# Variants of a minibinder against GTP cyclohydrolase 1

The target is a bacterial GTP cyclohydrolase 1: MFDQHKIEKAVRLILEAIGENPEREGLKGTPARVARMYEEIFSGLQEDPEEHLQKIFSEEHEEMVIVKDIPLYSICEHHLLPFYGKAHVAYIPRKGKVTGLSKLARVVEGFAKRPQLQERLTSQIADTIMRRLNPIGVLVVIEAEHMCMTFRGVKKPGSKTVTSAVRGLFRKNVATRAEAFSLIKGQA

The starting minibinder is: MKEIDDMYMVVPAELLDDALRELEANGYEYNIVKPSQINPLDYELFFKDSPPGDAYIAARRKQ

Computed backbone of the complex, before any changes:
């Protein structure tokens, strides 16, 4: 259960601990602003993203389905700093079972709005699709920059982390994986 | 045996030591790798346009 008061108190303590004055004009509203932001960016803790895949349609369609360039914003659990980039999701329907393309993006968002590890986020999305759609295969790729590398230390942008989760036919068939990557690479 | 999960990082060379320290501090094991050691599909899609001199890291959580 989300507790705004507890977050406000914690933020005030952090400000004091780093040597700031929580009562100065620029900071006196900061605890409340951070608490509201956390409610938004961690709202995935309040839902089950798997429920976005409850509506499944039967179509005469067994070709690969791809949703690429899904915007991804999440918070790394190591330091509570952001990582951001794109998610790409592909699956091969079994018996024509498909879902709306927007539902896949909502699954991604639901898991992303939590304290996360990029590789866990990647696997959670893939496993959820496997359970709910029972597809022949799933491929999930996340590419992201982590603020802990950009914001701390040398503070030079340009790092990139890529994680992938491969299930079913995509695991067993290199040509099928290559086809998915070709489609993801497609037009800008 | 139903899953394959990969994690690769590319970092500017001056960030390499910092990246390795963060990986170790957060419970990851890693290898510095050559581009030819990266999954060819991941390399083609995400890394082939990276600046010259960037370092490449394959990583995995310690279990």
């Amino acid at each position: 259960m989300f507790d705004q008061h507890k977050i406000e108190k914690a933020v005030r303590l952090i400000l004091e601990a780093i040597g700031e004055n929580p009562e100065r004009e620029g900071l006196k509203g900061t605890p409340a602003r951070v608490a509201r932001m956390y409610e938004e960016i961690f709202s995935g803790l309040q839902e089950d993203p798997e429920e976005h895949l409850q509506k499944i349609f039967s179509e005469e369609h067994e070709e690969m389905v791809i949703v690429k360039d899904i915007p991804l914003y999440s918070i790394c659990e190591h330091h509570l700093l952001p990582f951001y980039g794109k998610a790409h999701v592909a699956y091969i329907p079994r018996k024509g079972k498909v879902t709306g393309l927007s539902k896949l993006a909502r699954v991604v968002e639901g898991f992303a709005k939590r304290p996360q590890l990029q590789e866990r986020l990647t696997s959670q999305i893939a496993d959820t699709i496997m359970r709910r759609l029972n597809p022949i295969g799933v491929l999930v790729v996340i590419e992201a920059e982590h603020m802990c590398m950009t914001f701390r230390g040398v503070k030079k942008p340009g790092s990139k982390t890529v994680t992938s989760a491969v299930r079913g036919l995509f695991r067993k068939n290199v040509a099928t994986r290559a086809e998915a990557f070709s489609l993801i690479k497609g037009q800008a | 045996m139903k899953e394959i999960d990969d994690m690769y990082m590319v970092v500017p060379a001056e960030l390499l030591d910092d990246a390795l320290r963060e990986l170790e501090a957060n419970g990851y094991e890693y290898n510095i790798v050559k581009p030819s050691q990266i999954n060819p599909l991941d390399y083609e899609l995400f890394f082939k346009d990276s600046p010259p001199g960037d370092a490449y890291i394959a990583a995995r959580r310690k279990q």

All structures and binding outcomes here are computed predictions, not experimental measurements.

## The binder's second helix

Round 1 mutates leucine 41 to tryptophan. The leucine rests against target Arg177, Ala178 and Phe181. With tryptophan in place, predicted binding is far weaker than for the starting design. The variant has no reliable placement, perhaps because the indole is too bulky for this helical surface.

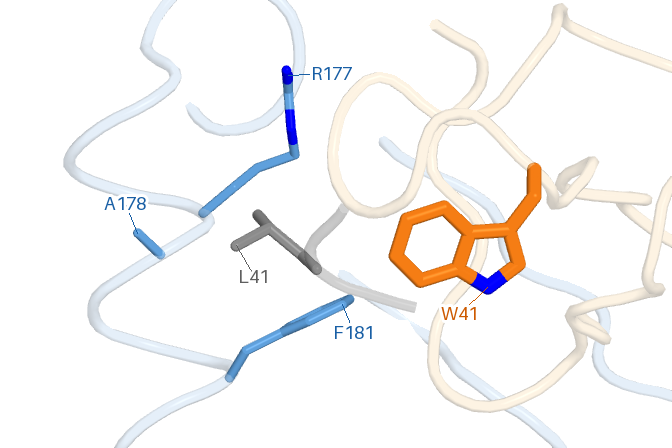
Leucine 41 (gray) to tryptophan (orange), overlaid on the earlier pose, with target Arg177, Ala178 and Phe181 in blue. These views use one predicted model apiece and draw its polar contacts as dashes; the text follows the consensus of the predictions, so the two can differ.

Round 2 changes phenylalanine 46, which contacts target His88, Val141, Glu143 and Val162, to serine. The target is expected to find this binder a much looser partner. The binder sits differently, and Ser46 only grazes target Lys185. A small polar group probably cannot replace the ring's broad contact with the target's sheet.

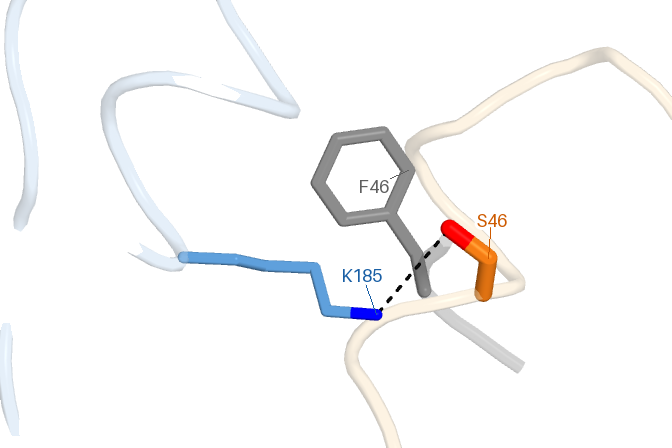
Phenylalanine 46 to serine near target Lys185, with the earlier binder overlaid on the new pose.

## The first strand and N-terminal loop

Round 3 mutates methionine 7, a strand residue lying against target Thr161 and Thr163, to valine. The modelled complex is far less stable. Val7 touches target Glu119 and Thr163, while binder Ile4 loses its contacts with target Val166 and Arg171. The shorter, branched side chain may shift the adjoining loop.

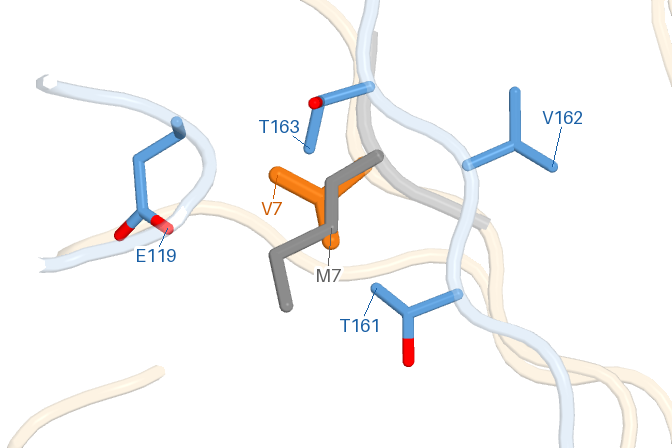
Methionine 7 to valine, with target Glu119, Thr161, Val162 and Thr163.

Round 4 changes isoleucine 4 to glycine. This loop residue touches target Arg171 and forms a backbone hydrogen bond with target Val166. The variant outperforms the starting design in predicted binding, and the mutation is carried forward. Gly4 keeps the hydrogen bond. Binder Glu3 no longer lies near the like-charged target Asp127, which now pairs with binder Lys2. Added flexibility may let the loop arrange its charges better.

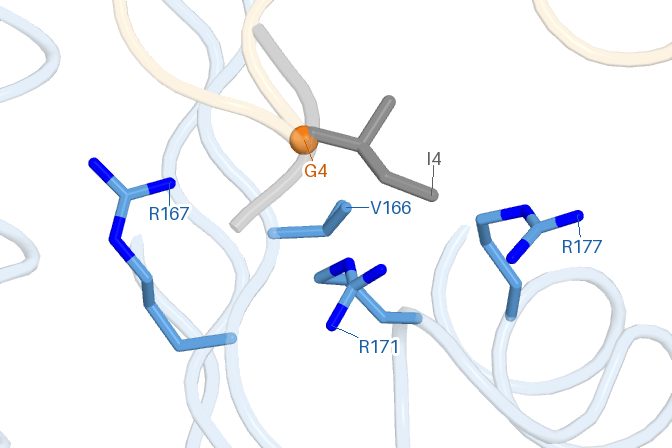
Isoleucine 4 to glycine, with target Val166, Arg167, Arg171 and Arg177.

## The two helices

Round 5 mutates glutamate 22, which forms a salt bridge from the first helix to target Arg152, to isoleucine. With isoleucine in place, computed binding is far weaker than for the best design so far. No dependable pose emerges, plausibly because a hydrocarbon side chain cannot offset the arginine's charge.

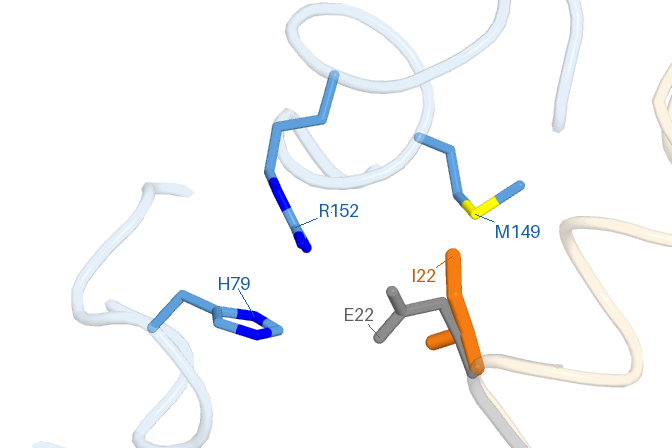
Glutamate 22 to isoleucine, overlaid on the earlier pose, with target His79, Met149 and Arg152.

Round 6 changes leucine 41, the partner of target Arg177, Ala178 and Phe181, to aspartate. The prediction is a much looser partner for the target. The binder adopts another pose, with Asp41 against target Val174. Together with round 1, this suggests that the site needs a nonpolar side chain of moderate size.

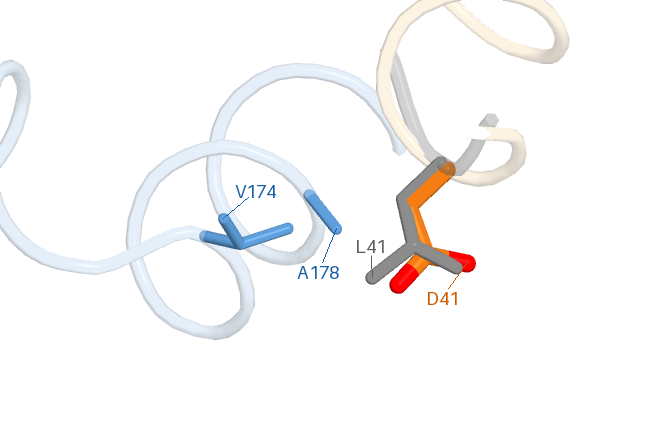
Leucine 41 to aspartate near target Val174 and Ala178, with the earlier binder overlaid on the new pose.

## The loops and the flanks of the first strand

Round 7 mutates glycine 4, whose backbone bonds to target Val166, to aspartate. The complex is predicted to be far less stable, and its geometry is uncertain. Aspartate may restrict the loop and add repulsion among binder Glu3, Asp5 and Asp6.

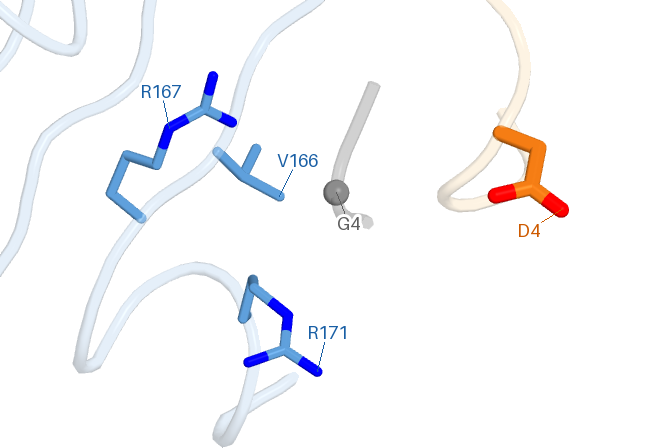
Glycine 4 to aspartate, overlaid on the earlier pose, with target Val166, Arg167 and Arg171.

Round 8 changes proline 52, a loop residue with no persistent target contact, to aspartate. In the model, this binder falls far short of the best design so far and cannot be placed reliably. The contacts do not explain this, though proline may help shape the binder's own loop.

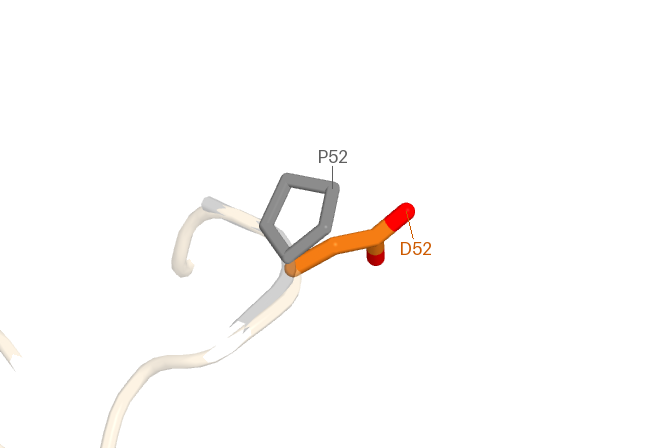
Proline 52 to aspartate, overlaid on the earlier pose, with no target residue close enough to draw.

Round 9 mutates valine 11, which meets target Ser159 at the end of the first strand, to serine. With serine in place, predicted binding is far weaker, and no bound arrangement is well defined. Valine favors extended backbones, so its loss may weaken both the strand and its packing.

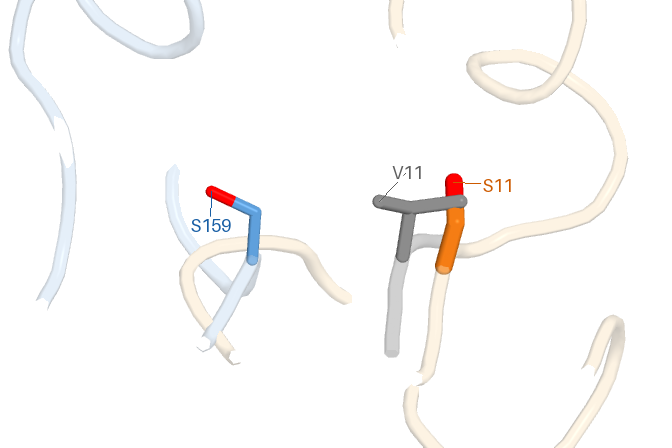
Valine 11 to serine, overlaid on the earlier pose, with target Ser159.

Round 10 changes glutamate 14 to aspartate. This first-helix residue lies along target Lys156 and forms a salt bridge with it. The target is expected to find this an essentially unchanged partner, and Glu14 stays. Asp14 retains the salt bridge, suggesting that charge matters more than length here.

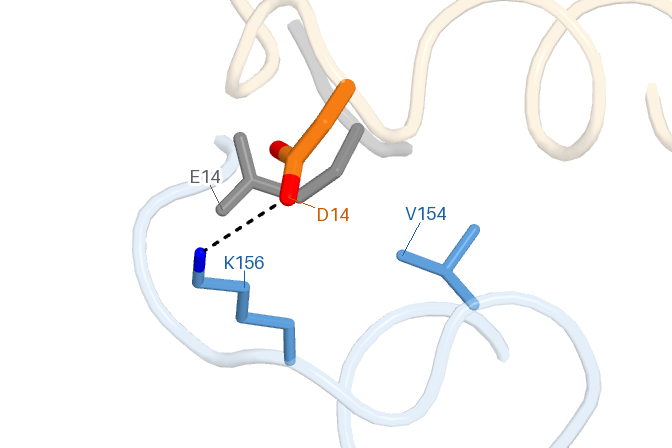
Glutamate 14 to aspartate, with target Val154 and Lys156.

Round 11 mutates aspartate 5, a loop residue paired with target Arg167, to histidine. The computed complex is much less stable. His5 only brushes target Ser164, and the backbone bonds from binder Gly4 and Asp6 to target Val166 and Ser164 disappear. The lost salt bridge probably helps hold this segment against the target's strand.

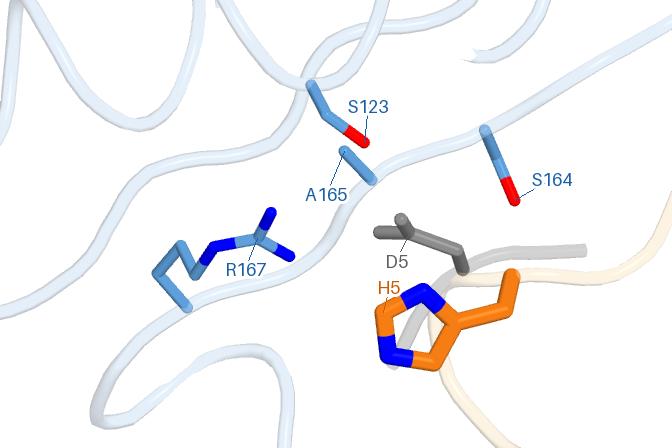
Aspartate 5 to histidine, with target Ser123, Ser164, Ala165 and Arg167.

## The second helix and the N-terminal segment

Round 12 changes leucine 45, which touches target Phe181, Ile184 and Lys185, to alanine. This binder outperforms the best design so far in predicted binding, and the mutation is kept. Ala45 still meets target Phe181 and Lys185, while binder Phe46 gains contact with target Phe181, and binder Phe47 with target Lys160. The smaller residue may give these rings room to settle.

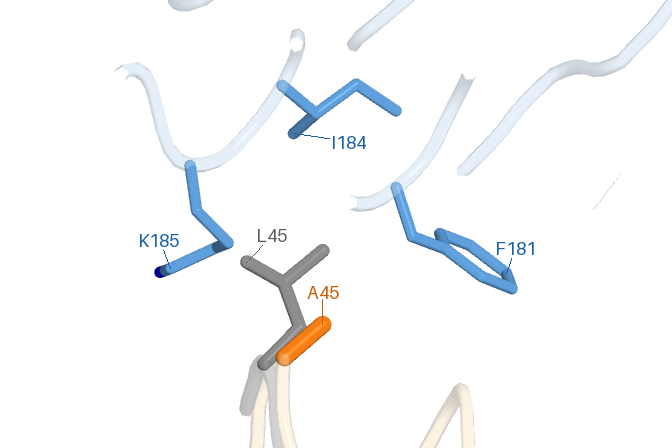
Leucine 45 to alanine, with target Phe181, Ile184 and Lys185.

Round 13 mutates lysine 2 to serine. The lysine pairs with target Asp127 but also sits near the like-charged target Arg167. With serine in place, modelled binding is weaker. Ser2 makes no lasting contact, and binder Glu3 loses a salt bridge to target Arg171. Either loss could contribute.

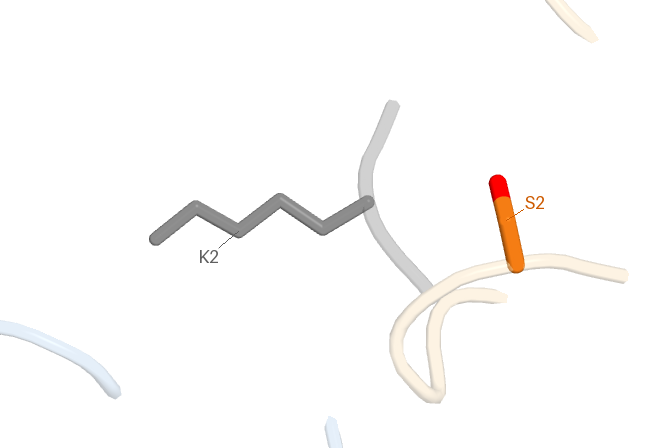
Lysine 2 to serine, with the earlier binder overlaid on the new pose and no target residue close enough to draw.

Round 14 changes aspartate 42, which only skims target Ser164 and Phe181, to isoleucine. The target is predicted to find this a tighter partner, and the mutation is carried forward. Ile42 rests on target Phe181, whose ring likely suits a nonpolar neighbor better than a carboxylate. Elsewhere, binder Asp5 gains a hydrogen bond to the backbone of target Val166 as binder Gly4 loses its own.

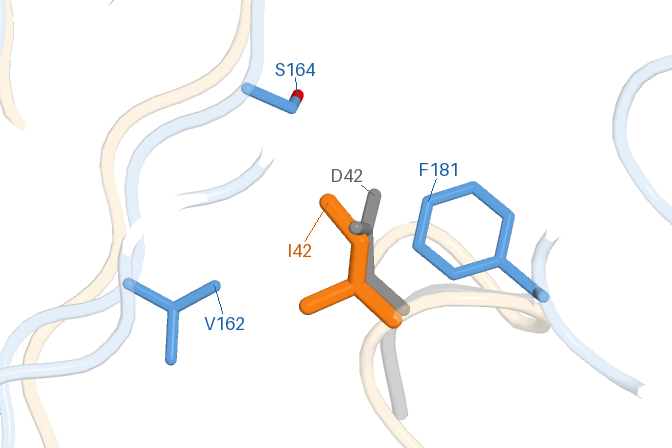
Aspartate 42 to isoleucine, with target Val162, Ser164 and Phe181.

Round 15 mutates lysine 2, still paired with target Asp127 and now touching target Arg167, to alanine. The predicted complex is about as stable as before, and Lys2 stays. Ala2 scarcely reaches target Arg167, so the salt bridge appears dispensable here. The contrast with serine may reflect either the substituent or the intervening mutation at position 42.

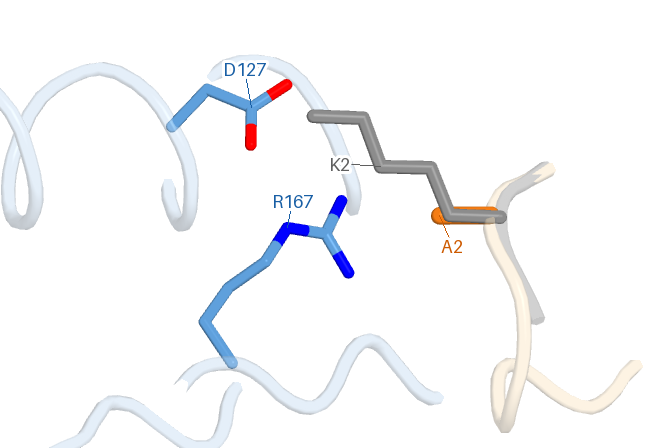
Lysine 2 to alanine, with target Asp127 and Arg167.

Round 16 changes alanine 45, now in contact with target Lys185, to glycine. In the model, this binder performs like the best design so far, which keeps Ala45. Gly45 makes only marginal contact with that lysine, and binder Phe46 loses contact with target Ile184. Smallness seems to matter more at position 45 than direct packing.

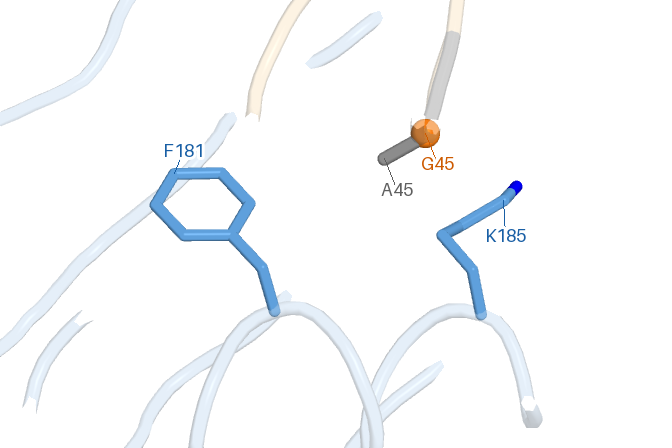
Alanine 45 to glycine, with target Phe181 and Lys185.

Round 17 mutates methionine 9, a first-strand residue lying against target Thr161, to isoleucine. With isoleucine in place, predicted binding is about the same, and Met9 stays. Ile9 meets the same threonine, which apparently accepts either nonpolar shape.

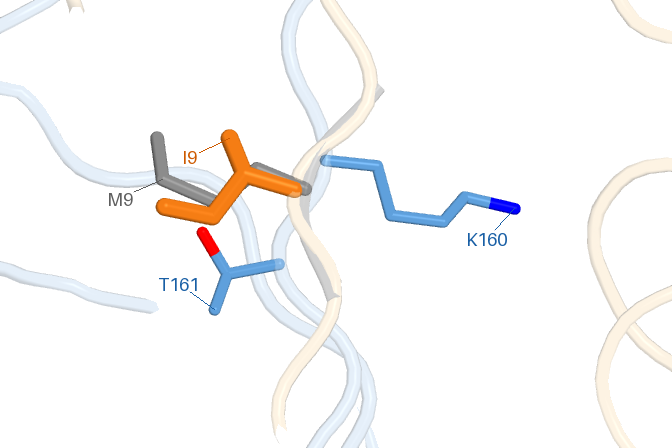
Methionine 9 to isoleucine, with target Lys160 and Thr161.

## The whole interface

The best design overall combines isoleucine 4 to glycine, leucine 45 to alanine and aspartate 42 to isoleucine. Its predicted binding is far stronger than that of the starting design, and its interface is modelled with confidence.

Its sequence is: MKEGDDMYMVVPAELLDDALRELEANGYEYNIVKPSQINPLIYEAFFKDSPPGDAYIAARRKQ

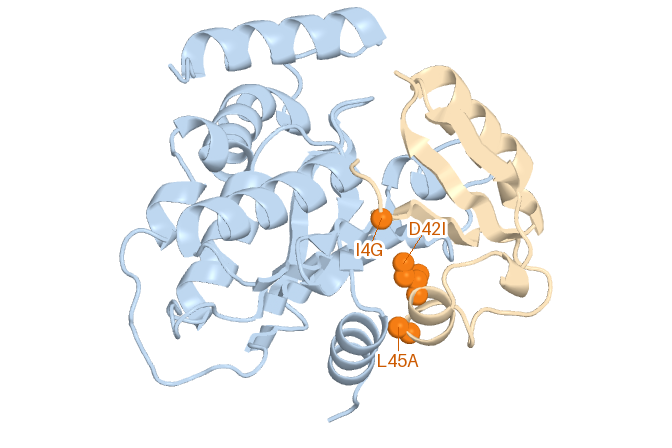
The final complex, with the target in pale blue, the binder in pale orange and the side chains that differ from the start as orange spheres.

The predictions favor a binder whose strand pairs, through the backbones of residues 6, 8 and 10, with target Ser164, Val162 and Lys160. Along that strand they prefer methionine at 7 and valine at 11, and accept methionine or isoleucine at 9. They favor acidic residues at binder positions 5 and 22, facing target Arg167 and Arg152, while either acid serves at 14 opposite target Lys156.

On the binder's second helix, the preferred set is an aromatic ring at 46 against the target's sheet, medium-sized nonpolar residues at 41 and 42 around target Phe181, and a small residue at 45. In the loops, glycine at 4 and proline at 52 are favored. The changes to avoid, according to the predictions, are great bulk at 41, aspartate at 4, 41 or 52, valine at 7, serine at 11 or 46, and loss of the acid at 5 or 22.